Fitting a nanobody to a helical surface of an archaeal DUF3227 protein

A protein surface that mixes carboxylates with hydrocarbon poses an awkward problem for a binder. Covering the nonpolar groups releases ordered water, but any acid buried alongside them needs new hydrogen-bond partners. The site studied here, on a DUF3227 domain-containing protein from an unclassified Candidatus Bathyarchaeota, was of this kind: helices and a connecting loop presented glutamates beside aromatic and aliphatic side chains. The binder was a nanobody of 118 residues. All structures and outcomes described here were computed, with effects assessed at the predicted interface, and none was measured.

Target sequence: MFIQKSFEVGMVTQKMETFKKALIEAVDEGLLMLGENGRDVVYFRLKQSYALQKEDISGHPEIFVECLRSIFGSGAEVIERAVIKCLYSKLGIEFNAKKGFGFLEYLKEARKAFEEKAN

Starting nanobody sequence: EVQLVESGGGLVQPGGSLRLSCAASDYTSSFIYLGWYRQAPGKGREFVAAIYGDGSTKYADSVKGRFTISRDNSKNTVYLQMNSLRAEDTAVYYCAAGRRGSGGKLYWGQGTQVTVSS

Predicted complex (target, then binder):
């Protein structure tokens, strides 16, 4: 029982860290469509307005979305989609567009699908 | 327009405690970000603590374990419980709020003075 619980906790923690890393990479790569300066503006706004660094995005994805929309308005949707597609690719999950889904809905779907994968 | 009013500051001895309050003129449940900042004389404003729309929190390393941020949406109020106060905690403390859809704008209070002195 004790050894089994420790192993299961270790597997869950490692899987959560893998998802977090994939999301950070997807954000970094997706934001590069803006160039390095555009990406840095987003990270600066995230820190200045919300006290968050890029490593914090997985725990506060709604703040990331607000940050993008505060800078780019309706154009944020293009960036959001690029990040999501990159994330799905990194996690080995097939992306299918769904009516009514925005960034947060796709992120929840990806997290659930990744957690359910055997690895 | 959102107005924020801090209160609860004062003079306290090292090791003492204070509870700061920040009353908001609008529902605190509409904010995705509520934070406390402080500014000591001759220094820049620095982050202290934040509570987010989902209830999660973040703290500056210098205050972890001593300060607790919380909110009571029924009273439209954000709190900062400050325990084990030190001289270096002396500053004007500011409340800040970010509303969903505000374009990243933060609303700021006018500040409340906290002085930790023996």
């Amino acid at each position: 029982m004790f050894i089994q619980k420790s192993f299961e906790v270790g597997m869950v923690t490692q899987k959560m860290e893998t998802f977090k890393k994939a999301l950070i990479e997807a954000v970094d790569e997706g934001l590069l469509m803006l160039g390095e300066n555009g990406r840095d503006v987003v990270y600066f706004r995230l820190k200045q307005s919300y006290a968050l660094q890029k490593e914090d995005i997985s725990g506060h994805p709604e703040i990331f979305v607000e940050c993008l929309r505060s800078i780019f308005g309706s154009g944020a949707e293009v960036i959001e989609r690029a990040v999501i597609k990159c994330l799905y690719s990194k996690l080995g999950i097939e992306f299918n567009a769904k009516k009514g889904f925005g960034f947060l809905e796709y992120l929840k779907e990806a997290r659930k699908a990744f957690e359910e994968k055997a690895n | 327009e959102v107005q924020l009013v801090e209160s609860g500051g004062g003079l306290v001895q090292p090791g003492g405690s204070l509870r700061l309050s920040c009353a908001a003129s609008d529902y605190t449940s509409s904010f995705i970000y509520l934070g406390w900042y402080r500014q000591a004389p001759g220094k820049g404003r620095e982050f202290v603590a934040a509570i987010y729309g989902d209830g999660s929190t973040k703290y500056a390393d210098s205050v972890k374990g001593r300060f607790t941020i919380s909110r009571d949406n029924s009273k439209n109020t954000v709190y900062l419980q400050m325990n084990s106060l030190r001289a270096e905690d002396t500053a004007v403390y500011y409340c800040a709020a970010g509303r969903r859809g505000s374009g990243g704008k933060l609303y700021w209070g006018q500040g409340t003075q906290v002085t930790v002195s023996s």

Residues are numbered sequentially along each chain, not by an antibody convention. In the starting model, the nanobody's CDR1 residues Ile32 and Tyr33 lay against target Tyr50, with Ile32 also reaching Ile63 and Glu66. In CDR2, Tyr52 hydrogen-bonded to the target's Tyr50 backbone and rested on its Leu52, His60 and Ile63, while Lys58 formed a salt bridge with target Asp56. Framework Phe47 covered target Ala51, and CDR3 supplied backbone hydrogen bonds. Each design was made from, and compared with, the current lead, initially this starting sequence. All mutations were in the nanobody.

The first design combined Gly101→Arg and Gly104→Arg in CDR3 and was predicted to diminish binding severely. The backbones of these glycines had hydrogen-bonded to target Glu66 and Ser49, respectively, but the variant could not be placed with confidence. Arginine might seem suited to an acidic surface, yet a loop that binds through its main chain may lack room for it.

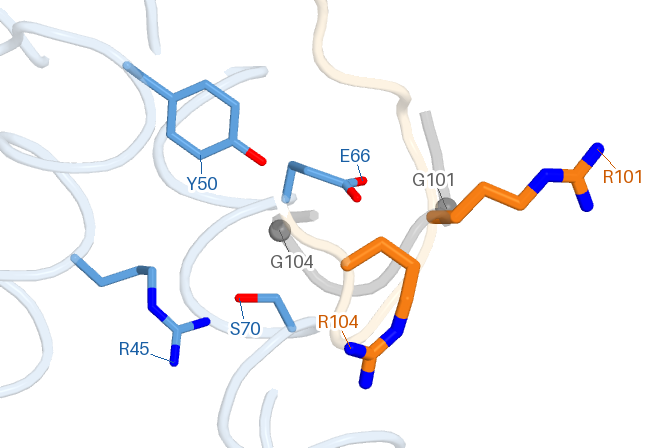
Gly101→Arg and Gly104→Arg laid onto the earlier pose near target Arg45, Tyr50, Glu66 and Ser70, with old side chains gray, new ones orange and target residues blue. Only one of the repeated predictions is pictured each time, with dashes for its possible hydrogen bonds; the text goes by what most predictions agree on, which may be fewer bonds.

Tyr33→Met in CDR1, with Leu106→Arg in CDR3, was predicted to be tolerated, without appreciable gain. Methionine took over the contact with target Tyr50. Whereas Leu106 had only grazed target Gln48 and Ser49, arginine lay against both and hydrogen-bonded to the Gln48 backbone. An exposed hydrogen bond may gain little over bonds to water, and the lead was unchanged.

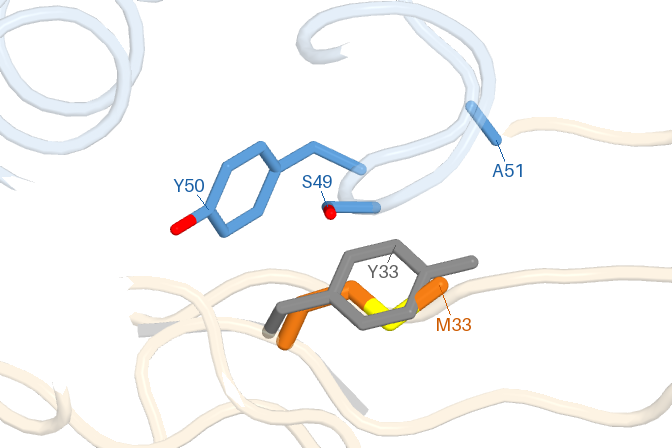
Tyr33→Met beside target Ser49, Tyr50 and Ala51.

Pairing Ile32→Leu with Gly104→Asp was computed to be highly unfavorable. Ile32 had contacted target Tyr50, Ile63 and Glu66, and no reliable binding arrangement remained. Leucine branches at a different carbon, and aspartate would bring negative charge toward an acidic helix, so either could have been responsible.

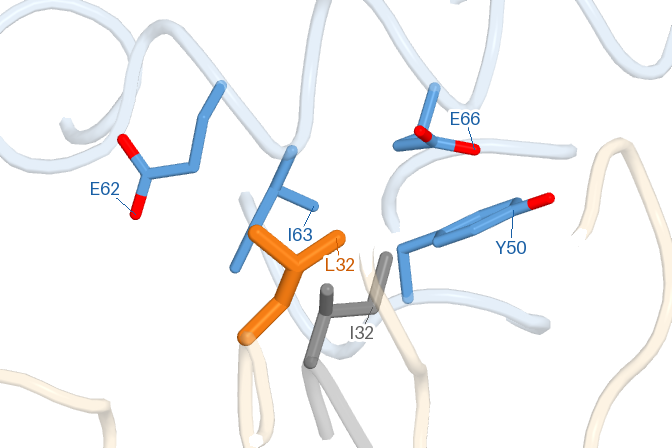
Ile32→Leu among target Tyr50, Glu62, Ile63 and Glu66.

The single CDR3 mutation Arg100→Leu was predicted to boost binding. Arginine had scarcely reached target Glu62 and Glu66, whereas leucine settled against target Glu66 and Leu104. A nonpolar contact, probably including the methylenes of the glutamate, seemed worth more than a loosely held charge. Elsewhere, nanobody Ile32 traded target Tyr50 and Glu66 for Glu62, framework Tyr37 gained a hydrogen bond to the target's Ser49 backbone, and Lys58 exchanged its hydrogen bond to target Ala51 for simple contact. This design became the current lead.

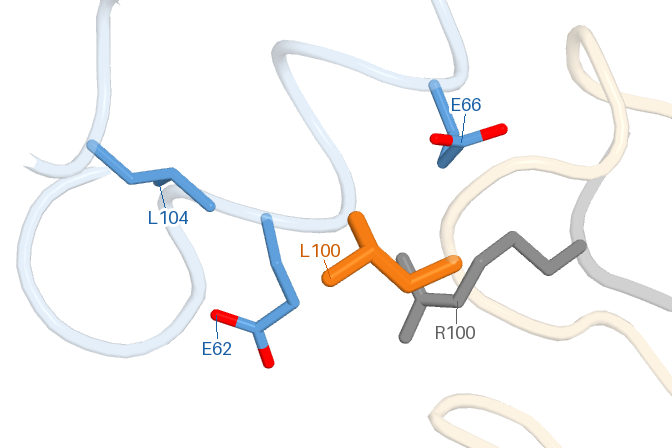
Arg100→Leu with target Glu62, Glu66 and Leu104.

With Tyr52→Phe in CDR2 and Arg99→His in CDR3, the nanobody was far less likely to bind, by the model, and had no dependable pose. In the lead, Tyr52 hydrogen-bonded to the backbone of target Tyr50 and Ala51, while Arg99 only brushed target Glu66. Loss of the tyrosine hydroxyl was the more obvious explanation, although an effect of histidine on the loop could not be excluded.

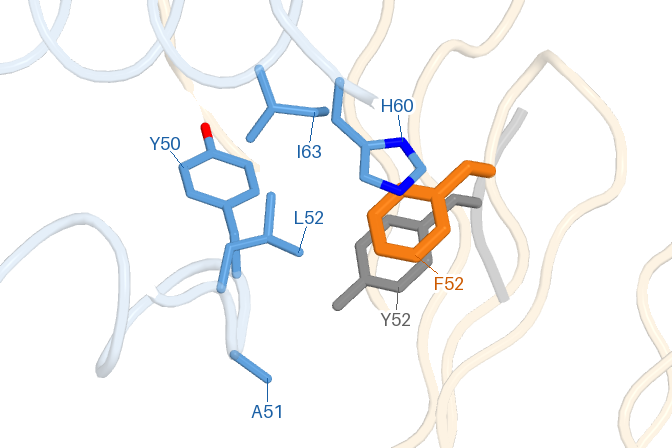
Tyr52→Phe near target Tyr50, Ala51, Leu52, His60 and Ile63.

Tyr52→Met and Asp54→Leu, both in CDR2, were together predicted to be very damaging, and the model found no convincing complex. Asp54 had made only marginal contact with target Gly59 and His60. Methionine lacked both the hydroxyl of Tyr52 and the flat ring that had rested on target Leu52, His60 and Ile63, which again suggested, without isolating it, a need for tyrosine.

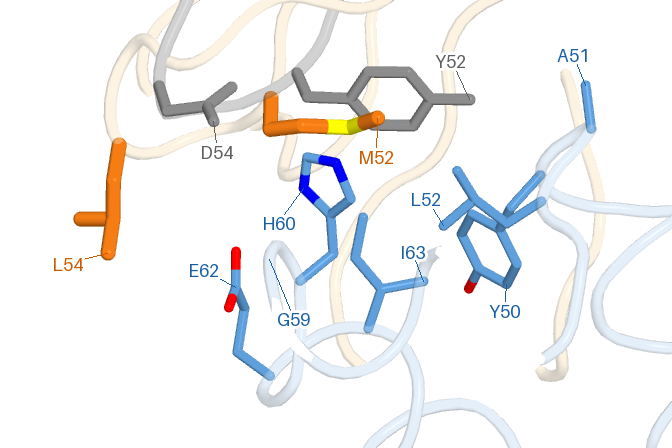
Tyr52→Met and Asp54→Leu facing target Tyr50, Ala51, Leu52, Gly59, His60 and Ile63.

The combination of Leu100→Asn and Gly104→His was computed to be strongly unfavorable. Asparagine put a polar amide where leucine had met target Glu66 and Leu104. Histidine added a ring at a glycine whose backbone, in this lead, bonded to target Tyr50 and Glu66. Either change might explain why the pose became uncertain.

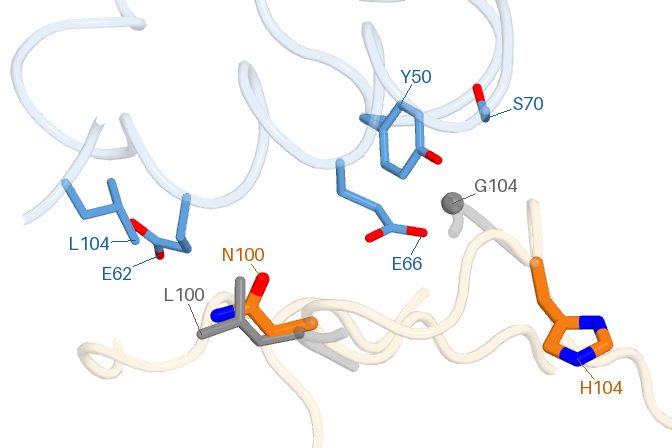
Leu100→Asn and Gly104→His near target Tyr50, Glu62, Glu66, Ser70 and Leu104.

Introducing Gly101→Tyr and Gly104→Tyr together was predicted to diminish binding sharply. Both glycines had offered backbone hydrogen bonds to target Glu66, and the variant had no well-defined placement. At least one of the rings presumably crowded the helix or distorted CDR3.

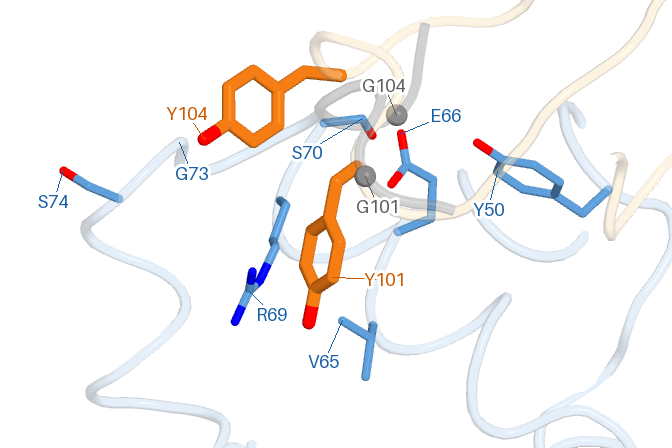
Gly101→Tyr and Gly104→Tyr near target Tyr50, Glu66, Arg69 and Ser70.

A design carrying Tyr33→Ile and Gly101→Tyr was more likely to bind, by the model. Isoleucine kept the contact with target Tyr50 and extended it to Ile63, while Tyr101 preserved the backbone hydrogen bond to target Glu66. Nanobody Ser102 also bonded to Glu66 through its backbone, Leu100 reached target Glu62, and nanobody Ser56 bonded to target His60, although Lys58 lost contact with target Ala51 and Leu52. Position 101 could evidently accept a ring, casting suspicion on position 104 in the preceding design. Both mutations passed into the current lead.

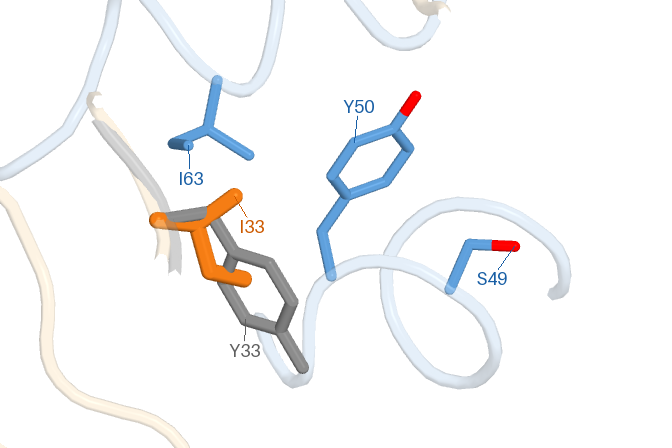
Tyr33→Ile beside target Ser49, Tyr50 and Ile63.

Asp54→Thr was computed to be neutral and was not retained. Like aspartate, threonine sat at the fringe of the interface, hardly meeting target Gly59 and His60, and nanobody Tyr52 lost its bond to the target's Ala51 backbone. The charge at this peripheral position appeared to matter little.

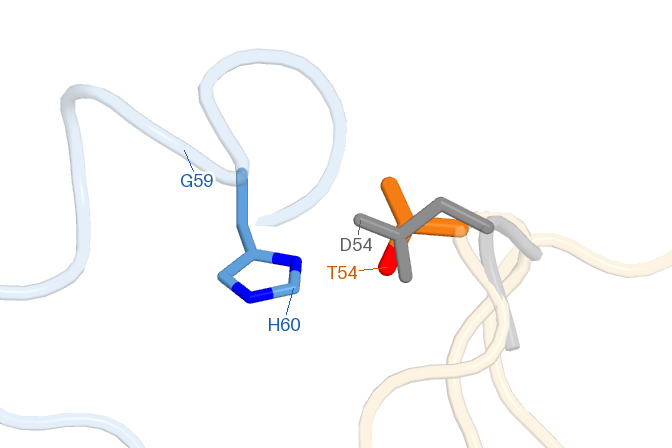
Asp54→Thr near target Gly59 and His60.

The reversion Ile33→Tyr was predicted to be tolerated, with essentially no change, so the lead kept isoleucine. Tyrosine touched target Tyr50 but not Ile63. Hydrogen bonds from nanobody Ser56 to target His60 and from Gly104 to target Tyr50 disappeared, while Lys58 regained target Leu52. The earlier gain therefore probably came from Tyr101, whose side chain made no contact that explained it. This design also differed from the double-tyrosine CDR3 variant only at position 104, identifying Gly104→Tyr as the damaging mutation there.

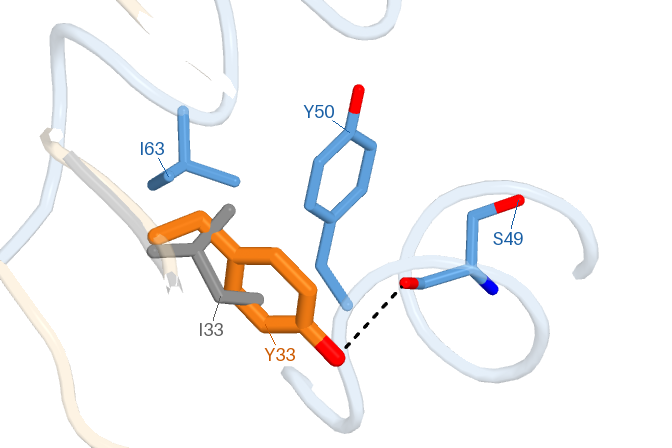
Ile33→Tyr beside target Ser49, Tyr50 and Ile63.

Ile33→Gly left the nanobody much less likely to bind, by the model, which could no longer position it reliably. Removing the side chain that covered target Tyr50 and Ile63 probably opened a cavity, and glycine may also have loosened CDR1.

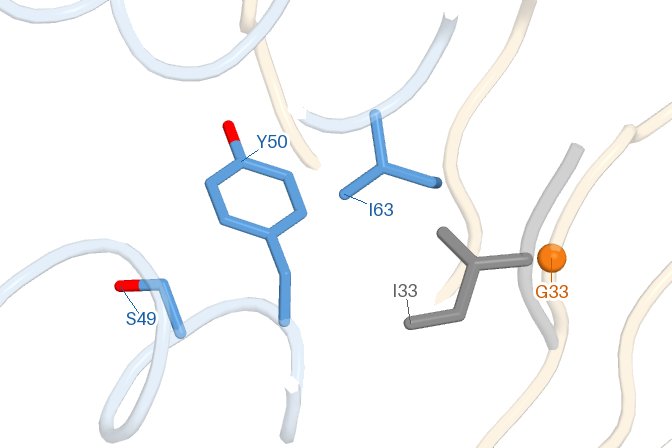
Ile33→Gly laid onto the earlier pose near target Ser49, Tyr50 and Ile63.

For Ile33→Asp, the predicted result was severely damaging, with no trustworthy pose. A short carboxylate would be costly to strip of water against target Tyr50 and Ile63. Tyrosine, methionine and isoleucine had all served here, suggesting a need for nonpolar bulk more than for one exact shape.

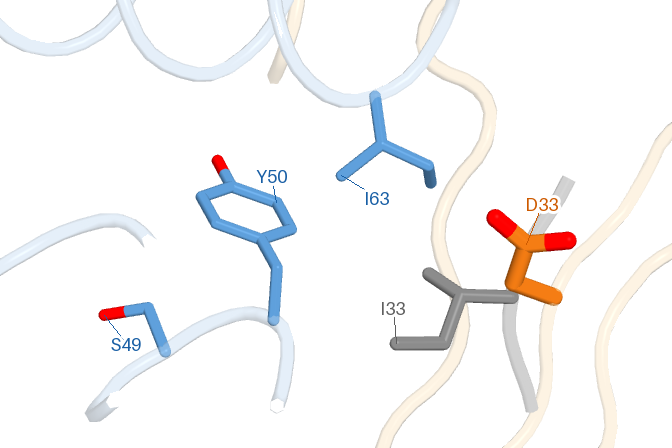
Ile33→Asp laid onto the earlier pose near target Ser49, Tyr50 and Ile63.

Ile33→Leu with Gly104→Leu was computed to be very unfavorable, and the complex was unresolved by the prediction. Leucine at position 33 should have preserved the nonpolar character facing target Tyr50 and Ile63. The likelier cause was the new side chain at nanobody position 104, where the backbone had approached target Tyr50 and Glu66 closely enough to bond, although this pair did not separate the two effects.

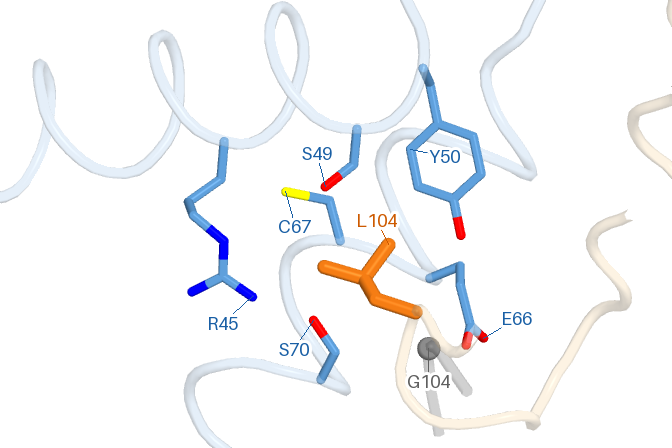
Gly104→Leu near target Arg45, Ser49, Tyr50, Glu66, Cys67 and Ser70.

Together, Ile33→Gly and Tyr101→Gly were predicted to diminish binding greatly. Neither the packing on target Tyr50 and Ile63 nor the backbone bond to target Glu66 could be confirmed in the uncertain model. Since Ile33→Gly alone had done comparable harm, this design said little about position 101.

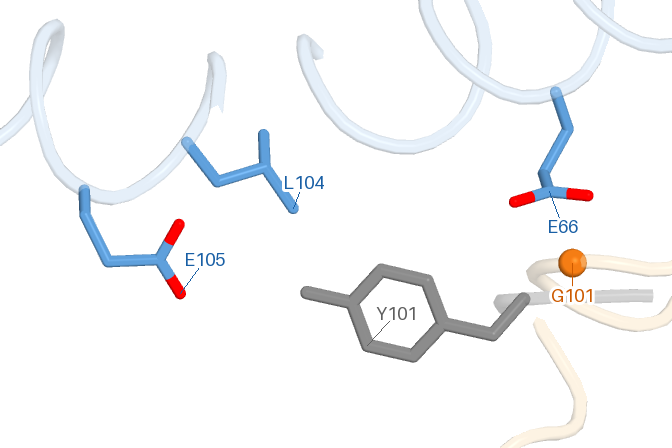
Tyr101→Gly laid onto the earlier pose near target Glu66, Leu104 and Glu105.

The CDR3 pair Leu100→Tyr and Leu106→Phe was computed to be unfavorable, though less drastically so. Tyr100 kept the contacts with target Glu62, Glu66 and Leu104 and added Val65, while Phe106 lay on target Tyr50 as leucine had. However, nanobody Gly104 lost its backbone bond to Tyr50. One or both rings may have displaced the loop, offsetting the broader contact.

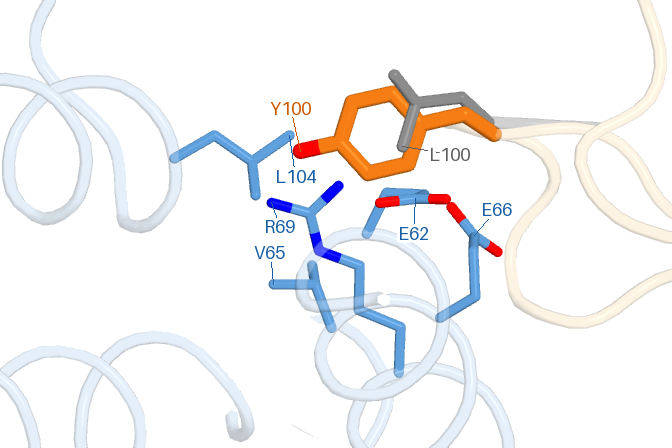
Leu100→Tyr among target Glu62, Val65, Glu66, Arg69 and Leu104.

Ile33→Tyr combined with Gly98→Leu in CDR3 was predicted to be advantageous. Gly98 had made no consistent contact, but leucine lay against target Tyr50, Ile63 and Glu66. Tyr33 retained Tyr50 and gave up Ile63, and one hydrogen bond between nanobody Ser102 and target Glu66 was lost, although its backbone bond persisted. Because Ile33→Tyr alone had been neutral, the gain was attributable mainly to Leu98, which probably filled vacant space over the nonpolar patch. This design became the current lead.

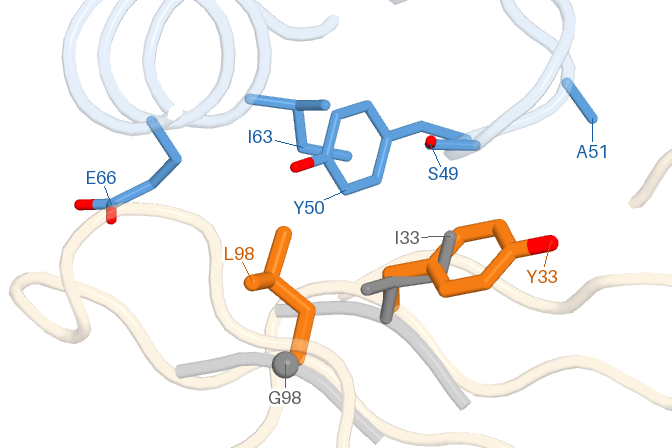
Ile33→Tyr and Gly98→Leu with target Ser49, Tyr50, Ala51, Ile63 and Glu66.

That lead was the best design overall, with a confidently modelled interface, and was far more likely to bind than the starting nanobody, by the model. It carried Gly98→Leu, Arg100→Leu and Gly101→Tyr, with position 33 restored to tyrosine.

Final nanobody sequence: EVQLVESGGGLVQPGGSLRLSCAASDYTSSFIYLGWYRQAPGKGREFVAAIYGDGSTKYADSVKGRFTISRDNSKNTVYLQMNSLRAEDTAVYYCAALRLYSGGKLYWGQGTQVTVSS

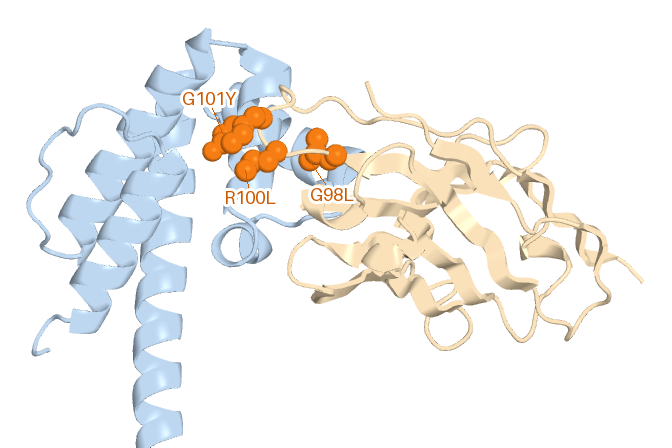
The final complex, with the target pale blue, the nanobody pale orange and side chains that differ from the start as orange spheres.

Taken together, the predictions favored nonpolar cover for target Tyr50 and Ile63, supplied by leucine at nanobody position 98 and a substantial side chain such as tyrosine or isoleucine at 33, flanked by Ile32 and Leu106. Along the acidic helix they favored leucine over arginine at 100, with target Glu66 satisfied by the backbone of nanobody residues 101 to 104. Tyrosine was preferred at 101, and glycine appeared necessary at 104, since every design that replaced it lost its pose. The target's Ser49 to Ala51 backbone was met by nanobody Tyr37, Tyr52 and Lys58, the last also pairing with target Asp56, while Phe47 covered Ala51. The predictions argued against glycine or aspartate at 33 and any side chain at 104, and, less conclusively, against replacing Tyr52 or placing aromatic rings at both 100 and 106.